The target is a bacterial DUF1844 domain-containing protein.

Target sequence: MSKKGDGFTMEEEGKQKLSTREAMPKIDFSSFILSLYSSGLVQLGKVEEPSTGKKSVNLDLAQHSIDMIAMLEEKTCGNLTSDEENLLKTLLSELRLAYVEARA

Starting binder, a nanobody numbered sequentially along its chain: EVQLVESGGGLVQPGGSLTLSCAASGFTYSPVIMAWYRQAPGKKRELVAGIILERLTIYMDSVKGRFTISRDNAKNSVYLQMNSLRAEDTAVYYCATDQWFYIGGLYIFYIDLWGQGTLVTVSS

Predicted complex (target, then binder):
Amino acid sequence: MSKKGDGFTMEEEGKQKLSTREAMPKIDFSSFILSLYSSGLVQLGKVEEPSTGKKSVNLDLAQHSIDMIAMLEEKTCGNLTSDEENLLKTLLSELRLAYVEARA
Amino acid sequence: EVQLVESGGGLVQPGGSLTLSCAASGFTYSPVIMAWYRQAPGKKRELVAGIILERLTIYMDSVKGRFTISRDNAKNSVYLQMNSLRAEDTAVYYCATDQWFYIGGLYIFYIDLWGQGTLVTVSS
């Protein structure tokens, strides 16, 4: 390992350096909610599991994802921007609907 | 090596349109979440639109009906069609995607891979 120059550089000169894991990732609420929502969709068989490419349904884990988002709604009451609040409400509502559909 | 490269930014008049593109390469897996974020001067980065695989789209309320996110898995690309642009849409737009982990039956998605950004300026 060498500390010469930049420590990490792109192979192609003239391109901006990639902002992958070198930059400290900013944690942001919308990204976190999107992650929980996506996990719930996988557990409801709406999205293929990334590791297998197959759909499956696990209602207990899906309920857990729903419960986490609902808990966050309660704990963040009054502290979200309009966009964050609307996103959260929309994704929670969609996940609950998908849960009911998966149970049928 | 994983790379996200945005293009399509520029100067446009209010009411105009732009299409942003993001080419993704170097993945050994298919990302589940691809998204566009934006950051105006002095503001926090905020989600604009997201797409889960090719089928589930999510939009910030202020862009619904004006912006459309789409994804072409064959080209490993994501696009943002921006119509009816307003001065408040002026920002650096970033393409972003997840990596995922599988732990105890649970998928965890982290949106931690970002492009360099492309500037959109809406000015008369």
């Amino acid at each position: 390992m060498s500390k010469k120059g930049d420590g990490f550089t792109m192979e192609e000169e003239g391109k901006q350096k990639l902002s992958t894991r070198e930059a400290m990732p900013k944690i942001d609420f919308s990204s976190f909610i999107l992650s929980l929502y996506s996990s719930g969709l996988v557990q409801l068989g709406k999205v293929e599991e990334p590791s297998t490419g197959k759909k499956s349904v696990n209602l207990d884990l899906a309920q857990h994802s729903i419960d986490m988002i609902a808990m966050l709604e309660e704990k963040t009451c009054g502290n979200l921007t309009s966009d964050e609040e609307n996103l959260l409400k929309t994704l929670l509502s969609e996940l609950r609907l998908a849960y009911v559909e998966a149970r049928a | 090596e994983v790379q996200l490269v945005e293009s399509g930014g520029g100067l446009v008049q209010p009411g105009g349109s732009l299409t942003l593109s993001c080419a993704a390469s170097g993945f050994t897996y298919s990302p589940v979440i691809m998204a566009w974020y934006r950051q105006a001067p002095g503001k926090k980065r905020e989600l604009v639109a997201g797409i889960i695989l090719e089928r589930l789209t999510i939009y910030m309320d202020s862009v619904k009906g004006r912006f459309t996110i789409s994804r072409d898995n064959a080209k490993n690309s994501v696009y943002l069609q921006m119509n009816s642009l307003r001065a408040e849409d002026t920002a650096v737009y970033y393409c972003a995607t997840d990596q995922w982990f599988y732990i105890g039956g649970l998928y965890i998605f982290y949106i931690d891979l970002w492009g360099q950004g492309t500037l959109v300026t809406v000015s008369s």

Every structure and every effect on binding described here is computed, not measured.

Should I33Y+Q99N go into the binder? In the starting design, our first reference, I33 in CDR1 rests against target L34 and S38, while Q99 in CDR3 has no stable partner. No; the pair is predicted to undermine binding. Y33 keeps only target L34, N99 stays unengaged, and the binder shifts, losing the hydrogen bond from its Y37 to target S31. The aromatic ring may fit this helix poorly, though the round does not separate the two edits.

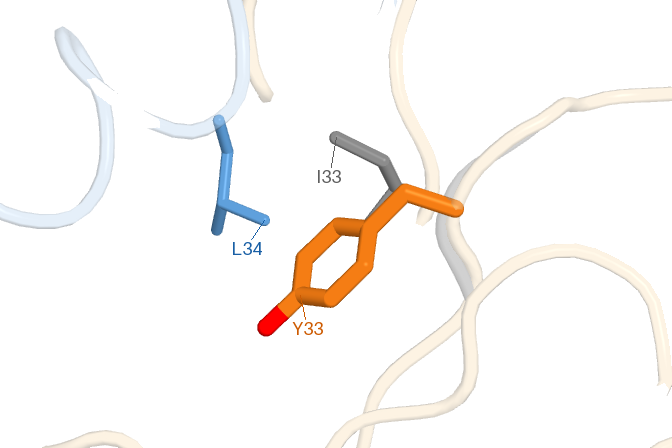
I33Y beside target L34, with the old binder laid onto the new pose, the old side chain in gray, the new one in orange and the target in blue. Dashes in these pictures mark polar contacts in a single prediction; the discussion ignores those that don't recur across predictions.

What does Y29R+F101Y do to the strength of the complex? Neither binder Y29 in CDR1 nor F101 in CDR3 has a steady hold on the target. The pair is predicted to strengthen it, and this design becomes the reference. R29 lies against target P50, and Y101 grazes target F8 and L18. In the shifted pose, binder R55 forms a salt bridge with target E101, and binder L56 and I58 meet target E94 and L87. A close approach between two negative charges, binder E46 and target D83, also disappears. Arginine's long reach may help, but the credit belongs to the pair.

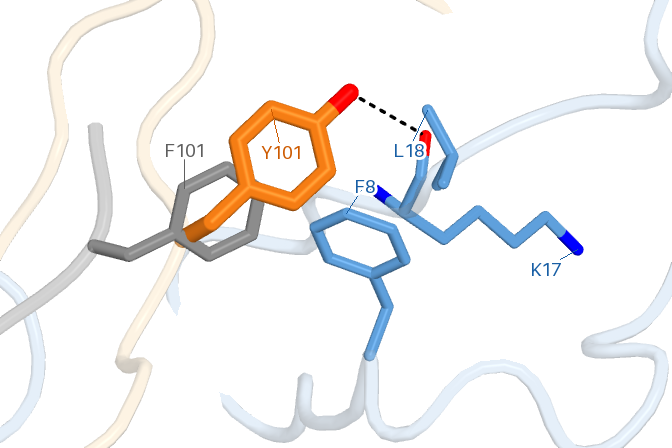
F101Y with target F8, K17 and L18, the old binder overlaid on the new pose.

Is S30R+E54D worth making, given that binder S30 in CDR1 and E54 in CDR2 make no lasting contact? Not for binding; no change is expected, and the reference stays. Neither new side chain engages the target, which probably explains why adding a positive charge and shortening an acid matter so little.

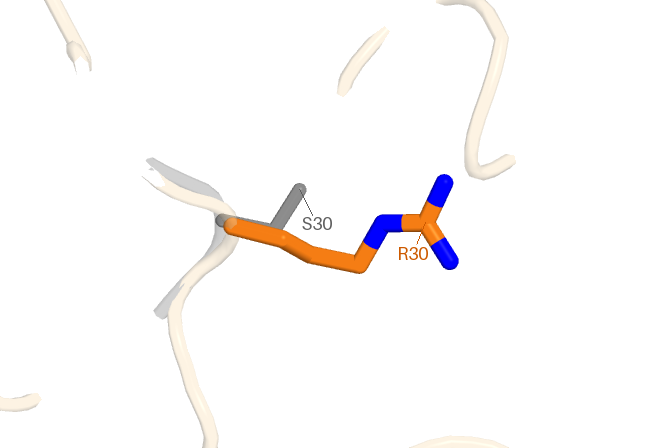
S30R, with no target residue near enough to draw.

Is L56V+Y101V likely to hurt the interaction? Binder L56 in CDR2 sits against target Y37 and E94, and Y101 brushes target F8 and L18. Yes, the prediction is that it does. V56 reaches only target E94, V101 has no steady contact, and as the pose moves, binder I58 leaves target L34. Valine may be too short to span both of L56's partners, although the lost ring at 101 could also contribute.

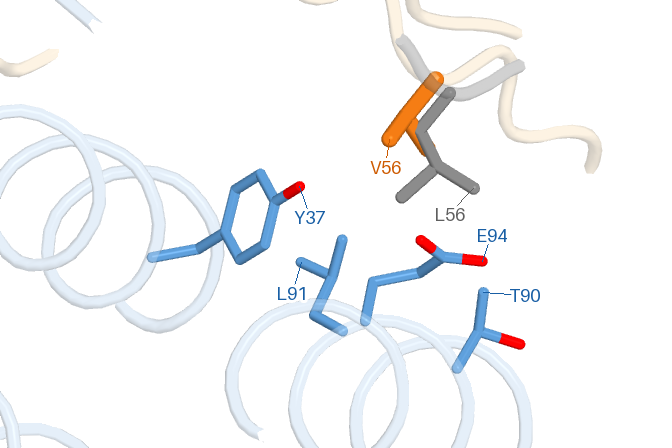
L56V among target Y37, T90, L91 and E94.

How would L56I+I58S change the interaction? Binder L56 again starts on target Y37 and E94, and its CDR2 neighbor I58 lies on target L34 and L87. It is predicted to weaken it greatly. I56 retains only target Y37, S58 just skims target L87, and the shifted binder loses its R55 salt bridge. A small polar serine is probably poor cover for two leucines, but the edit at 56 may share the blame.

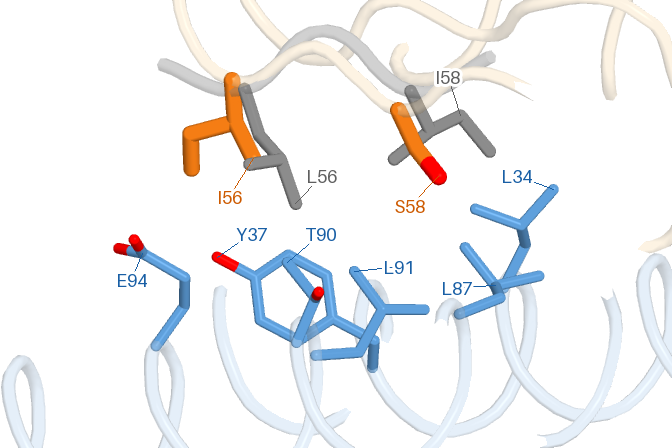
L56I+I58S with target L34, Y37, L87 and E94.

Is the I33Y+I108N variant worse at binding than the reference? Binder I33 contacts target L34 and S38, while I108 in CDR3 only grazes target S35 and S39. Yes, it is computed to be worse. N108 still brushes target S35, but Y33 again gives up target S38, and the pose moves at the cost of the hydrogen bond to target S31. Seeing the same losses in two rounds casts suspicion on the tyrosine.

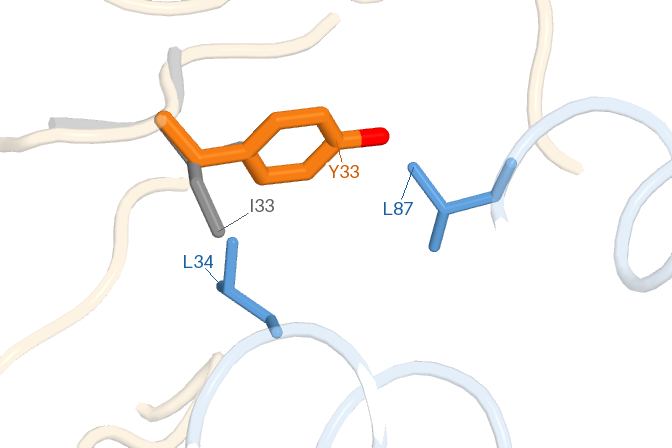
I33Y with target L34 and L87, the old binder overlaid on the new pose.

Should I108E be adopted, putting an acid where the binder lightly touches target S35 and S39? It is optional; predicted binding is unaffected, so the reference keeps I108. Glutamate skims the same two serines, which suggests that this position depends little on hydrophobic packing.

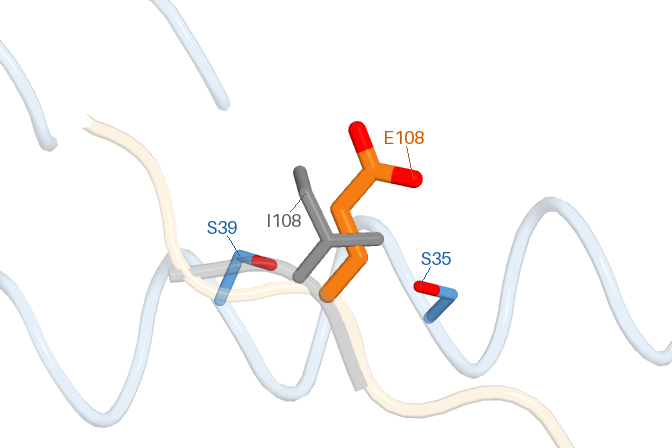
I108E next to target S35 and S39.

What does Y101R+I103L do to the complex? In the binder's CDR3, Y101 grazes target F8 and L18, and I103 leans on target F8. Nothing notable, by prediction, and neither edit is kept. Both new residues lack steady contacts, and binder I33 slips off target S38 as the pose shifts. These two positions' contacts near the target's N terminus seem to contribute little.

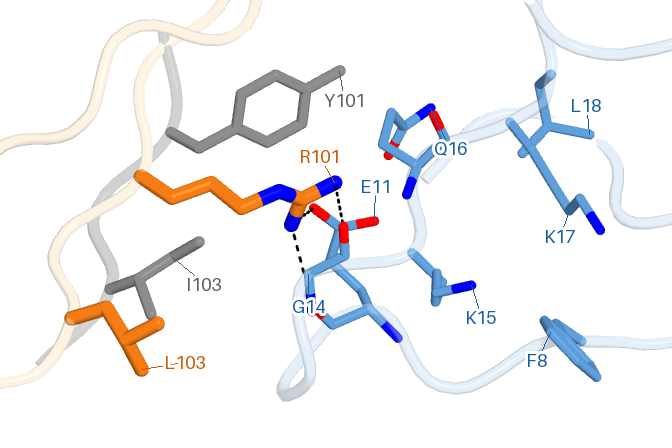
Y101R+I103L with target F8, E11 and the stretch from G14 to L18.

Is I52Y+F109L worth making? Binder I52 in CDR2 lies against target L34 and Y37. F109 in CDR3 nestles among target S38, S39, V42 and P50, with a backbone hydrogen bond to target S35. Probably not; binding is predicted to fall sharply. Y52 keeps its partners and adds target L91, but L109 packs against only target S38, and its backbone bond moves to target S39. Binder Y107 loses its own backbone bond to that serine. A likely reading is that leucine cannot bridge helix and loop as the phenyl ring does, though the bulkier Y52 may also displace the binder.

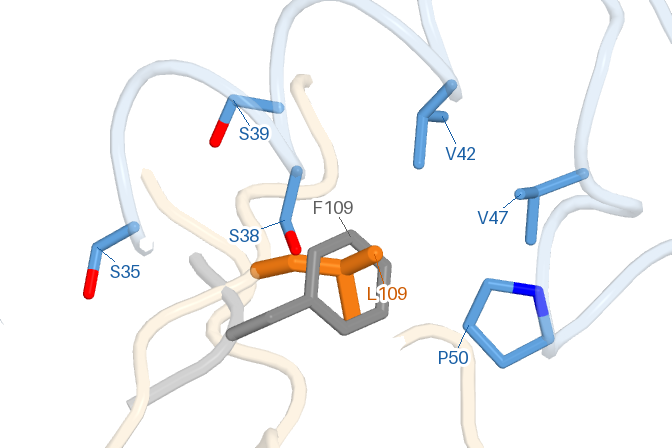
F109L among target S35, S38, S39, V42, V47 and P50.

Is Q99R likely to hurt the interaction, now that binder Q99 rests on target Q16? No, the modelled interaction stays about the same, and the reference is unchanged. R99 only brushes that glutamine, and binder Y110 leaves target I27 as the pose adjusts. Neither contact appears essential.

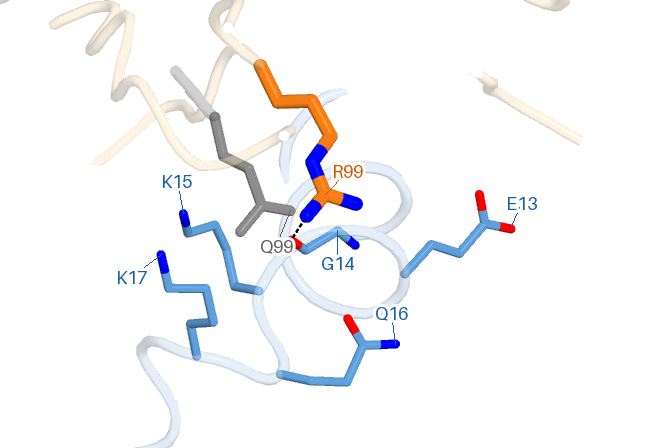
Q99R beside target residues E13 to K17.

How would W100L+Y101W change the interaction? Binder W100 in CDR3 lies against target G14, P50 and S51 and hydrogen bonds to the backbone of that glycine, while Y101 skims target F8 and L18. It is expected to weaken it. L100 holds only target P50, and W101 finds no stable partner. The pose shifts, taking binder Y107's backbone bond to target S39 and binder F109's packing against target S39 and P50. Since position 101 has already tolerated arginine, losing the broad indole ring at 100 is the likelier cause.

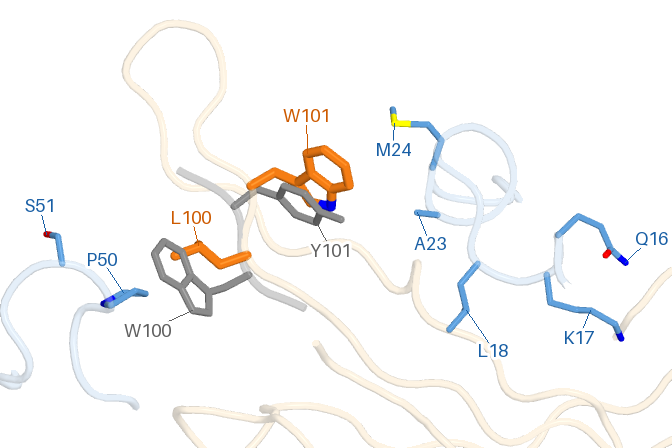
W100L+Y101W with target Q16 to L18, A23, M24, P50 and S51.

Is the I33L variant worse at binding than the reference? The edit merely moves a branch in the binder side chain that meets target L34 and S38. Yes, it is predicted to be worse. Like tyrosine, leucine keeps target L34 and loses S38, and in the altered pose binder I52 and I58 both come away from target L34. This edit stands alone, so hydrophobicity is evidently not enough here. Isoleucine's shape may help seat CDR2 on the same helix.

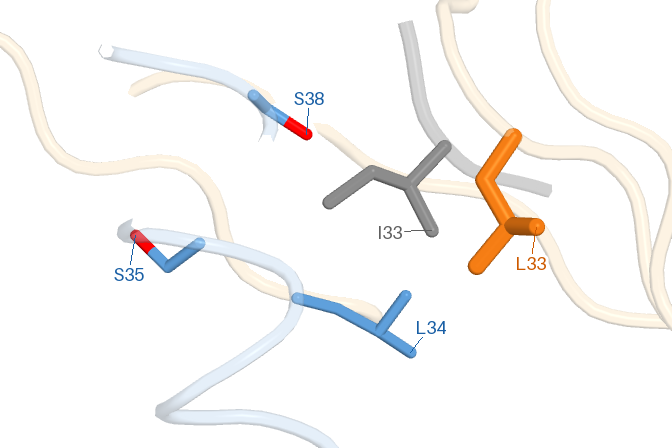
I33L against target L34, S35 and S38.

Should L106N go into the binder, at a CDR3 position that only grazes target Q43? It is optional; computed binding seems unaffected, and L106 stays. N106 brushes target L61 instead, and binder F109 loses its packing against target S39 at no evident cost. Position 106 is probably peripheral enough to accept a polar group.

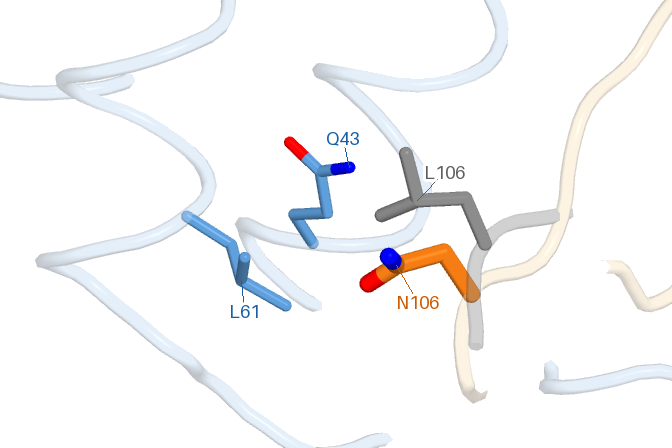
L106N with target Q43 and L61.

What does T28S+I111E do to the strength of the complex? Binder T28 in CDR1 skims target G14, and I111 in CDR3 sits against target S31. It weakens the modelled complex. S28 has no steady contact, and E111 only grazes target S31 and L34. The binder shifts, losing its Y37 hydrogen bond to target S31 and some helix packing by its I33 and I52. A charge beside this largely hydrophobic patch is a plausible cause, though it is not tested alone.

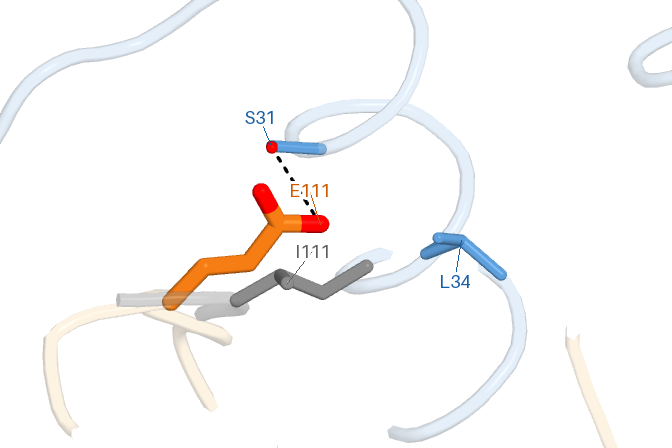
I111E near target S31 and L34.

Is L53G worth making, when it removes the binder's CDR2 side chain that rests on target V47? Probably, yes. A gain in binding is predicted, and this design becomes the reference. G53 hardly reaches that valine, but the binder resettles, with its V32 on target P50 and its L56 on target L41 rather than Y37. Leucine may have been too bulky to allow this seating. The contacts explain the gain only partly, since binder R55 loses its salt bridge, and although it escapes the like charge of target K46, binder E46 again nears target D83.

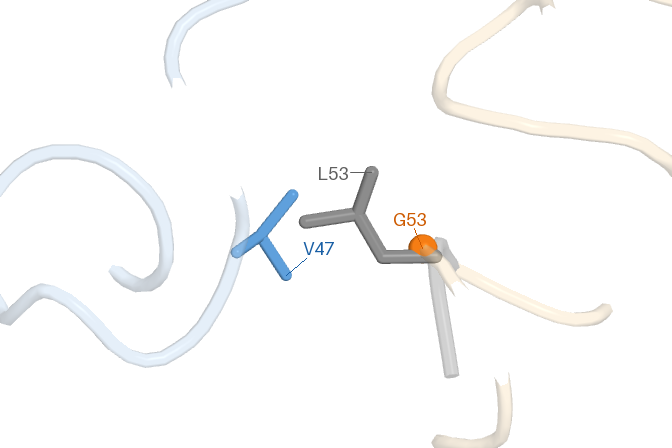
L53G beside target V47, the old binder overlaid on the new pose.

Is Y110R likely to hurt the interaction, given that binder Y110 in CDR3 leans on target I27? No, the predicted interaction stays much the same, and the edit is not kept. R110 lies against target M24 instead, and binder V32 picks up target V47, so the new packing may offset the old.

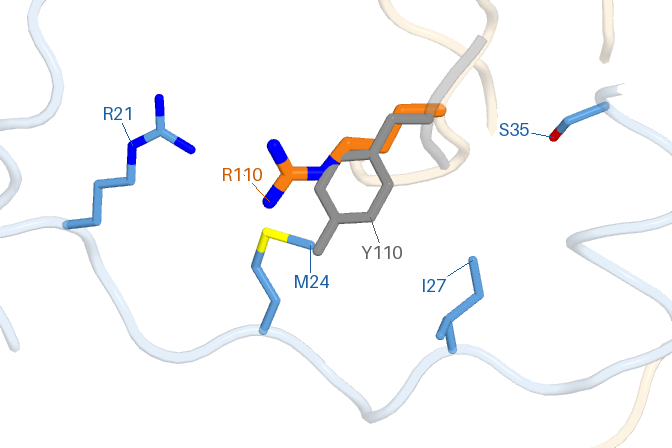
Y110R with target R21, M24, I27 and S35.

How would G53V change the interaction, where the binder's glycine just brushes target V47? It is not expected to change it, so G53 stays. V53 restores packing against that residue, and binder R29 gains a salt bridge with target E48, but binder V32 and L56 leave target P50 and L41. Because valine does about as well as glycine, the earlier gain probably reflects shedding leucine's bulk more than any need for a flexible backbone.

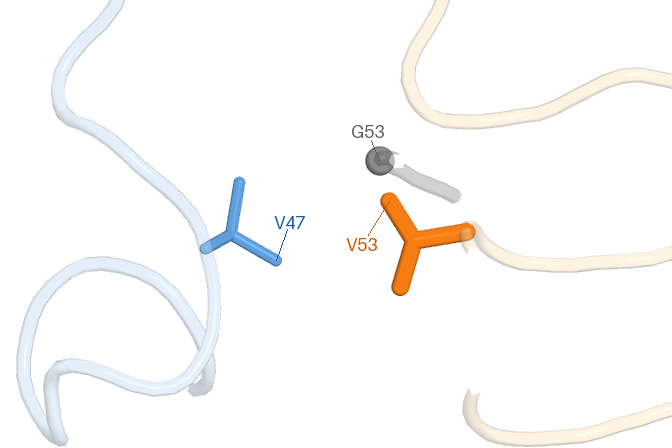
G53V next to target V47.

The best design overall carries Y29R+L53G+F101Y. It is predicted to bind far better than the start, with moderate confidence in the modelled interface.

Final sequence: EVQLVESGGGLVQPGGSLTLSCAASGFTRSPVIMAWYRQAPGKKRELVAGIIGERLTIYMDSVKGRFTISRDNAKNSVYLQMNSLRAEDTAVYYCATDQWYYIGGLYIFYIDLWGQGTLVTVSS

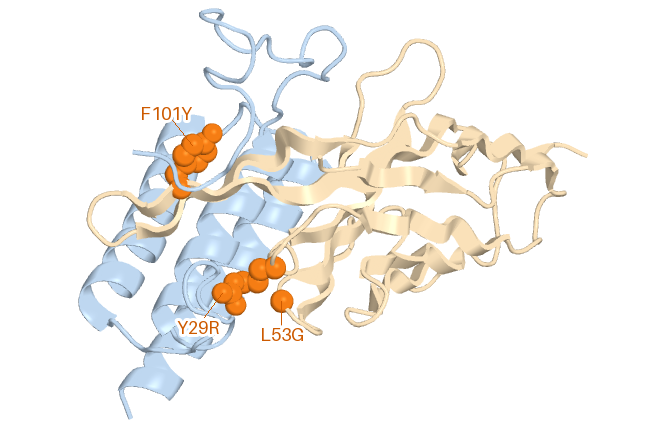
The whole final complex, with the target in pale blue, the binder in pale orange and the edits Y29R+L53G+F101Y as orange spheres.

So what does this target want from a binder? The predictions favor closely fitted hydrophobic side chains on the helix around target L34 and S38. That means isoleucine at binder 33 and, on the evidence of paired edits, I52, L56, I58 and I111. They also favor aromatic rings around target V42, P50 and S51, supplied by binder W100, F109 and the unedited Y107, along with hydrogen bonds to target S31, S35 and S39. Arginine at binder 29, introduced together with Y101, reaches the same P50 loop, and at binder 53 glycine or valine is preferred to leucine.

Binder positions 30, 54, 99, 101, 103, 106, 108 and 110 each accept at least one substitution with little predicted effect. The predictions argue against leucine or tyrosine at binder 33 and, less certainly, against valine at 56, a small polar residue at 58, an acid at 111, and trading the ring at 100 or 109 for leucine.